A tyrosine in a loop between helices is the landmark of this site on a bacterial RsbT co-antagonist protein RsbRD N-terminal domain-containing protein. The structures and outcomes below all came from computation, and none was checked by experiment.

Target: MGDMIYQKLVDLIQDNADQLTKRLMRDILGREETKSYKTLPEKEVYWRVFDVYSRLDSWLSKDKEKGEIKLHYTELGKKRFHENIPLSDLVMTLLLIKRHLWIYVMENQFYDSSFELSRALELNNKVVLFFDRAIYFAVMGYEDEMRKSLNKAV

Starting minibinder: MKFLSLEEIIEKMFPGLEKSVVEELKEEVKKVLGDEYSEKEKDFWFLAGEVYNILLTEYAKYLEEKEQ

Structure prediction before any mutation:
């Protein structure tokens, strides 16, 4: 029962990843805090966001000791630095990806037992942990490239 | 972008609740969020994860109390 609700929530997001990605893209492109994303190839932004939603189970199950989240998001941070995206816009976009996940769940899922609620909260904790790590590594990658750039300019 | 109201969200997540229970859940969200609470579409749903967590937690408490 509890494992069923956890998997049902993950499936809800993954099965609707295109719709979620399109909603996210409309938000970030219409928002002052992230409008720099208009300068990026729209397809590449779409696929990076889509990859989060469509493979959510995979991202939530990745072992931090293997470093895959670290490598992927460090690379993203470095890439956004070279694309002249403000660090705050990068961070806000990652936060909005998480925000739209929760809005979609709240709009589309219901609960009728306390056991289901504890399993839903477990998913919440895993999602928070994933995005905390993703944001931290993206910031580290961005700052590393910025530091290298400043050292070369002198 | 338009979002459902807090009342509409509670009714979707927990269908069949009496209005008094819906109002109790709304008030708990407002209490926990304090000055950060706003029904303005953009500002309110910035905290969507926090709202979700509060609602799940408070509804779980309600169900446990009702079963006693």
């Amino acid at each position: 029962m509890g494992d069923m609700i956890y998997q049902k929530l993950v499936d809800l997001i993954q099965d609707n990843a295109d719709q979620l990605t399109k909603r996210l893209m409309r938000d970030i492109l219409g928002r002052e805090e992230t409008k720099s994303y208009k300068t990026l190839p729209e397809k590449e932004v779409y696929w990076r966001v889509f990859d989060v939603y469509s493979r959510l189970d995979s991202w939530l199950s990745k072992d931090k000791e293997k470093g895959e989240i670290k490598l992927h998001y460090t690379e993203l941070g470095k890439k956004r630095f070279h694309e002249n995206i403000p660090l705050s816009d990068l961070v806000m976009t990652l936060l909005l990806i998480k925000r739209h996940l929760w809005i979609y769940v709240m709009e589309n899922q219901f609960y009728d037992s306390s056991f289901e609620l504890s399993r839903a909260l477990e998913l919440n904790n895993k999602v928070v942990l994933f995005f905390d790590r993703a944001i931290y590594f993206a910031v580290m990658g961005y700052e590393d490239e910025m530091r290298k750039s400043l050292n070369k300019a002198v | 972008m338009k979002f459902l109201s807090l009342e509409e969200i509670i009714e979707k997540m927990f269908p069949g609740l009496e209005k008094s229970v819906v109002e109790e859940l709304k008030e708990e969200v407002k209490k926990v969020l304090g000055d950060e609470y706003s029904e303005k579409e953009k500002d309110f749903w910035f905290l969507a994860g926090e709202v979700y967590n509060i609602l799940l937690t408070e509804y779980a408490k309600y169900l446990e109390e009702k079963e006693q």

That tyrosine, target Y111, lay against binder M13, F14, Y52 and L56. Every mutation was made in the binder, on the incumbent, the best design at that point.

## M1L+M13Q

M1 touched target R23 and H100, while M13, in helix 1, lay against target M106 and Y111. The mutant showed a predicted loss of affinity. It could not be placed reliably on the target, leaving the cause unclear.

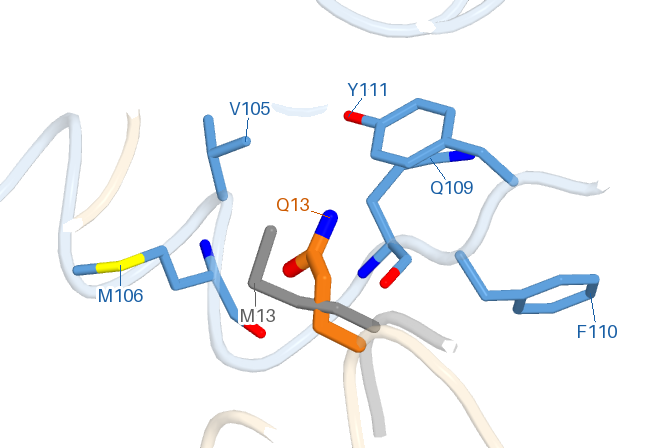
M13Q near target M106 and Y111, with the old side chain gray, the new one orange and target residues blue. Dashes in these pictures mark polar contacts in a single prediction; the text counts only contacts that most of the models share.

## Y59M+L63K

These helix 3 residues met target L117 and S113, respectively. Modelled binding stayed about the same. M59 still reached L117, and K63 hydrogen-bonded to the target's D112 backbone, but the starting design remained the incumbent.

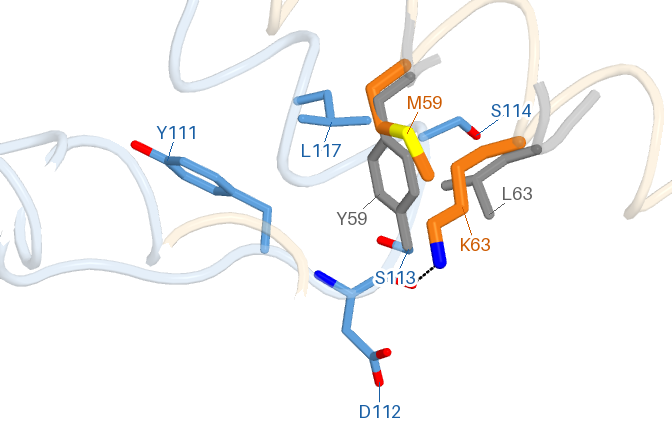
Y59M+L63K beside target D112, S113 and L117.

## F3Y+K42D

F3, in the opening loop, touched target I103. K42, in helix 3, paired with target E33 but sat near the like-charged R31. Predictions suggested far better binding, and both mutations were kept. Y3 retained I103 and hydrogen-bonded to target R99, while D42 formed salt bridges with R31 and R99. Trading repulsion for attraction probably outweighed the new proximity to E33, though neither mutation was tried alone.

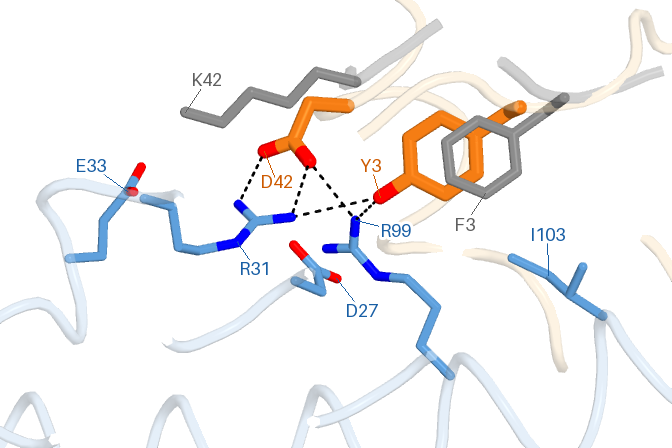
F3Y+K42D among target R31, E33, R99 and I103.

## K12Y+Y59F

K12, in helix 1, rested against target E107, and Y59 against L117. The mutant was impaired in predicted binding. Y12 only grazed its surroundings, whereas F59 kept its contact. Losing a positive charge beside E107 may have mattered.

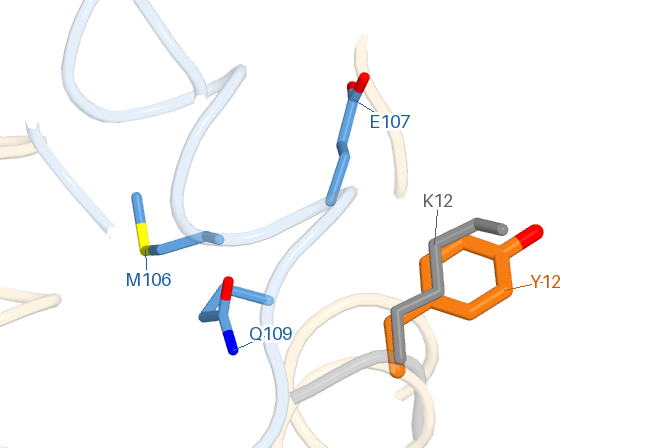
K12Y near target M106, E107 and Q109.

## M1N+A48Y

M1 touched target D27 and H100, and A48, in helix 3, lay just within reach of R99, W102, I103 and M106. The pair made the computed interaction far weaker. No trustworthy complex emerged; tyrosine may have been too large for the space around alanine.

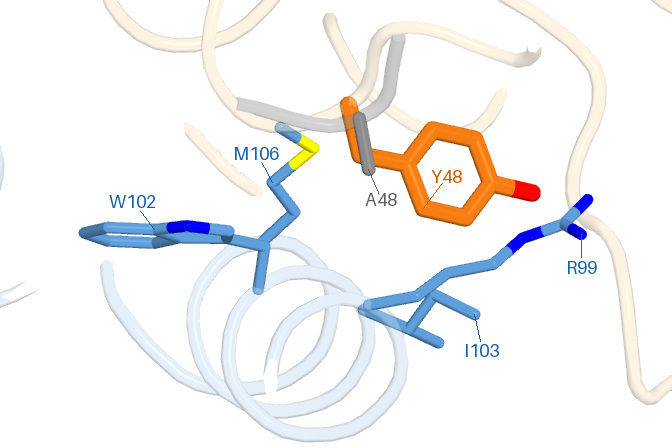
A48Y facing target R99, W102, I103 and M106.

## M13W+D42W

M13 contacted target M106 and Y111, and D42 bridged the target's R31 and R99. The mutant was expected to hold on far more loosely, and its placement was uncertain. Lost salt bridges and added bulk were both plausible causes.

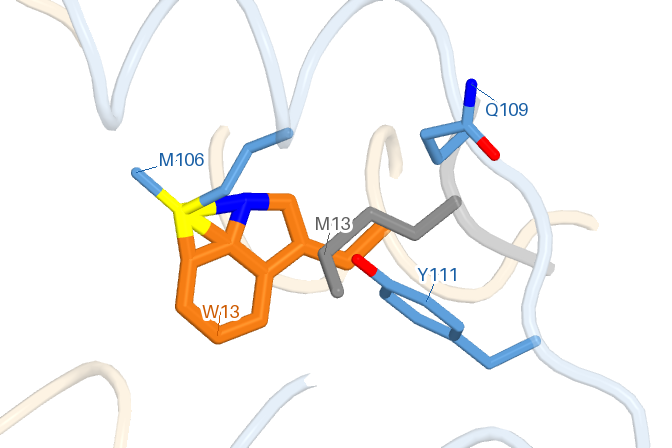
M13W beside target M106, Q109 and Y111.

## D42N+L63E

D42 paired with both target arginines, and L63 touched target S113 and S114. The mutant showed a predicted drop in affinity. N42 kept a backbone hydrogen bond to R99 but neither salt bridge, and E63 touched only S114. Since asparagine resembles aspartate in size, the missing charge was a likely cause.

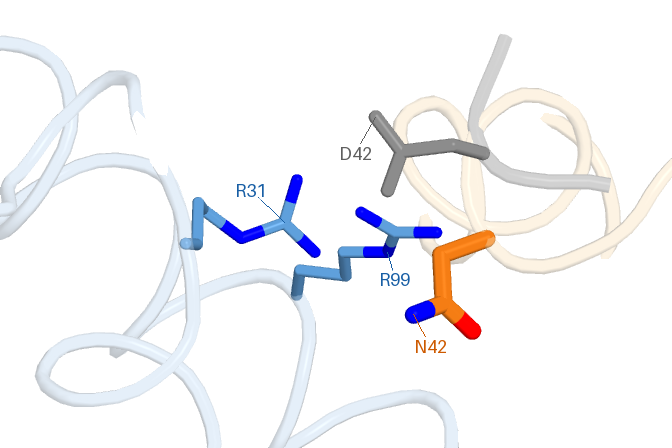
D42N beside target R31 and R99.

## S38D+A60K

Loop residue S38 had no lasting target contact, and A60, in helix 3, only brushed target L117. Modelled binding grew stronger, and both mutations were carried forward. D38 stayed clear of the target, while K60 lay against F115 and hydrogen-bonded to its backbone. Binder Y59 and N53 also gained contacts with target F115 and N124, so the benefit may have been spread along the helix.

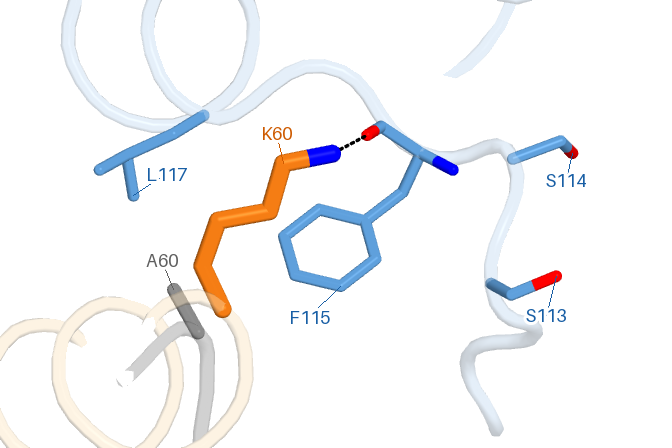
A60K near target F115 and L117.

## D42K+T57S

D42 held its arginine salt bridges, while T57, in helix 3, skimmed target L117. Predictions suggested far poorer binding. K42 made no steady contact, and S57 only grazed target L121. Binder D43 picked up R31, but M13 and F14 slipped off target Y111. Repulsion between lysine and the arginines probably unsettled the interface.

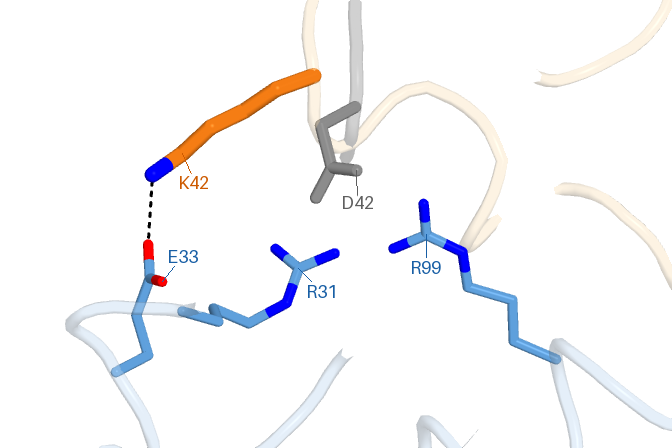
D42K near target R31, E33 and R99.

## M13Q+D42E

M13 lay against target M106 and Y111, and D42 engaged R31 and R99. The mutant was greatly impaired in predicted binding. E42 kept both salt bridges. Q13 kept M106 and a backbone hydrogen bond to Y111, but no longer nestled against that tyrosine. Both M13Q mutants had fared poorly, suggesting a need for nonpolar contact here, though glutamate's extra length could also have hurt.

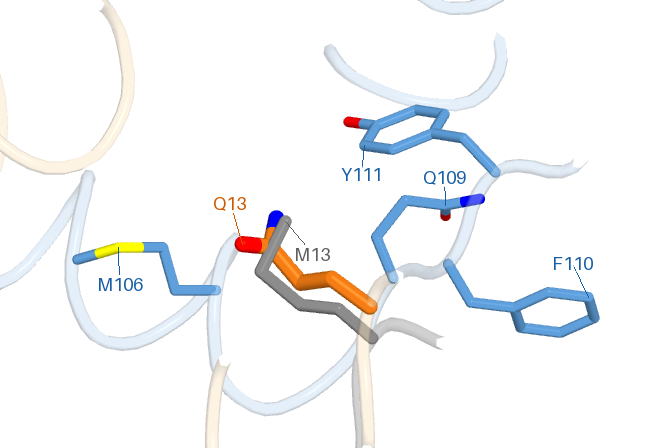
M13Q beside target M106 and Y111.

## L4A+Y59I

Loop residue L4 touched target E107, and Y59 now rested on F115. The mutations weakened the computed interaction. A4 still reached E107, but I59 lost steady contact, and binder K60 lost its hydrogen bond to F115. The shorter, branched isoleucine may have lacked the necessary reach.

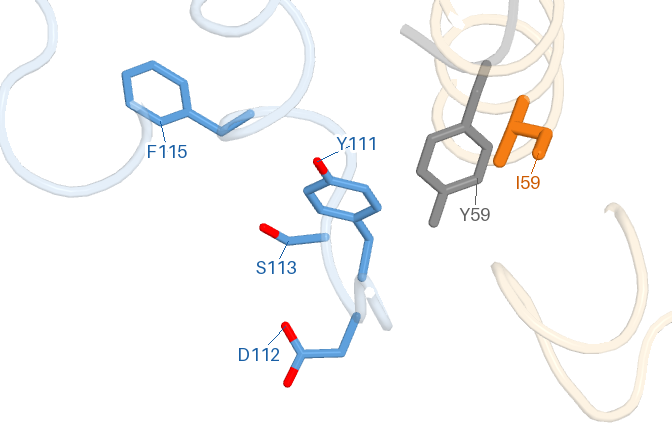
Y59I near target Y111, S113 and F115.

## E36K+K60A

Loop residue E36 had no steady target contact, while K60 touched and hydrogen-bonded to target F115. The mutant was expected to hold on about as tightly as the incumbent, and was not adopted. K36 stayed off the target, and A60 met L117. The lysine's hydrogen bond thus looked dispensable, casting doubt on its share of the earlier gain.

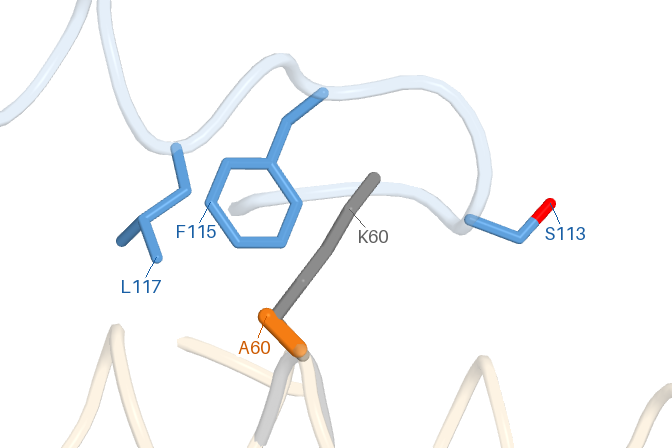
K60A near target F115 and L117.

## K12W+N53H

K12 touched target E107. N53, in helix 3, contacted target L121 and hydrogen-bonded to N124. The mutant showed a loss of predicted affinity. W12 still met E107, but without a complementary charge, and H53 kept L121 while losing N124. Either missing polar interaction could have been responsible.

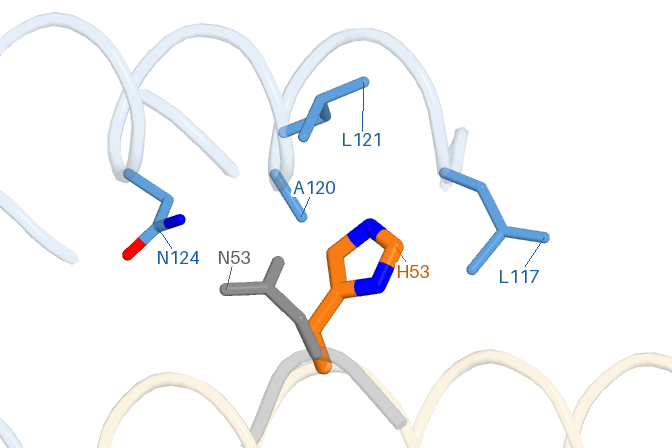
N53H near target L121 and N124.

## W45N+L63Q

W45, in helix 3, lay across target R99 and I103, and L63 touched S113. Modelled binding shrank sharply. N45 reached only R99, Q63 made glancing contacts, and binder D42 lost its bonds to R99. The broad indole had probably both covered I103 and steadied the neighbouring salt bridge.

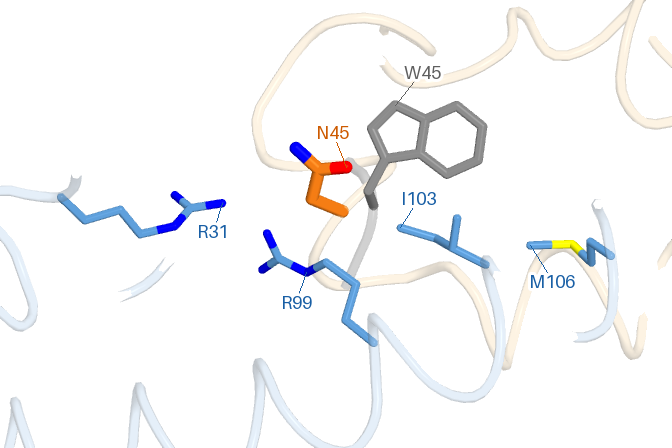
W45N beside target R99, I103 and M106.

## I9M+L25M

I9, in helix 1, touched target M106, while L25, in helix 2, had no lasting target contact. Predictions suggested better binding, and the mutant became the incumbent. M9 spanned target I103, M106 and E107, and binder F46 gained target L96. Methionine's flexible length probably filled this surface better, although M25, still away from the target, could have helped through the fold.

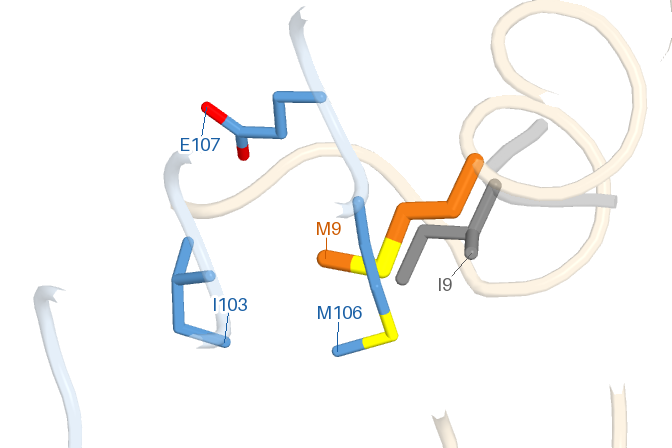
I9M against target I103, M106 and E107.

## Y3R+A48R

Y3 hydrogen-bonded to target R99, and both Y3 and A48 touched I103. The mutant was severely impaired in predicted binding, and no dependable pose was found. Positive charges near R99 may have been repelled, and position 48 may again have been overcrowded.

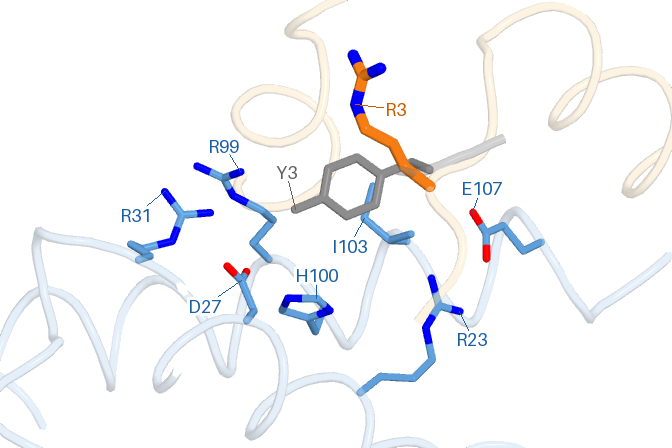
Y3R, with the mutant laid onto the incumbent's pose, near target R31, R99 and I103.

## Y52G+L56F

In helix 3, Y52 contacted target W102, V105 and M106 and hydrogen-bonded to Y111, while L56 touched Y111 and F115. The pair made the computed interaction far weaker. G52 scarcely reached the target, whereas F56 kept its partners and added E116. Removing the tyrosine probably left a cavity, and glycine may also have loosened the helix.

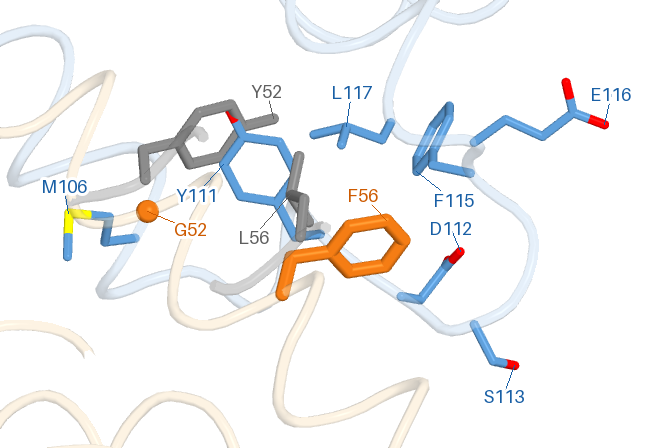
Y52G+L56F around target M106, Y111 and F115.

## What the target wants

The best design carried F3Y+I9M+L25M+S38D+K42D+A60K. Its interface was modelled with confidence, and it was predicted to bind far better than the start.

Final design: MKYLSLEEMIEKMFPGLEKSVVEEMKEEVKKVLGDEYDEKEDDFWFLAGEVYNILLTEYKKYLEEKEQ

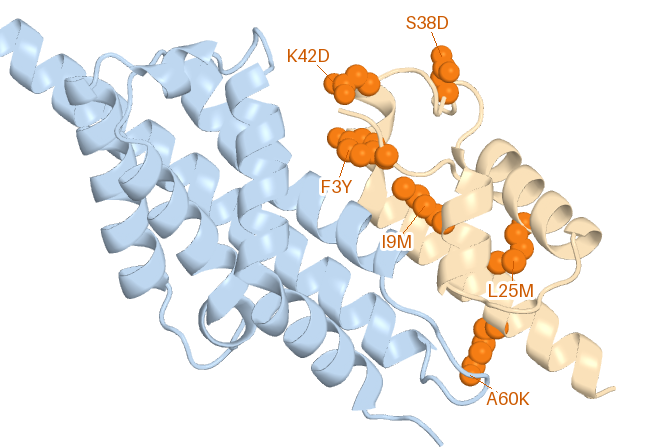
The final complex, with the target pale blue, the binder pale orange and side chains that differ from the start as orange spheres.

Although mutations came in pairs, leaving individual credit uncertain, the predictions favored aspartate at binder position 42, facing target R31 and R99, with Y3 hydrogen-bonding alongside. Across target W102, I103, M106 and Y111, they favored nonpolar coverage from methionines at 9 and 13 and large aromatics at 45 and 52, with a small residue at 48. They also leaned toward K12 near target E107, N53 against N124, and a long side chain at 59. Position 60 accepted lysine or alanine.

The predictions argued against removing or reversing the charge at 42, adding positive charge near R99, putting glutamine or tryptophan at 13, crowding 48, and stripping the rings from 45 or 52.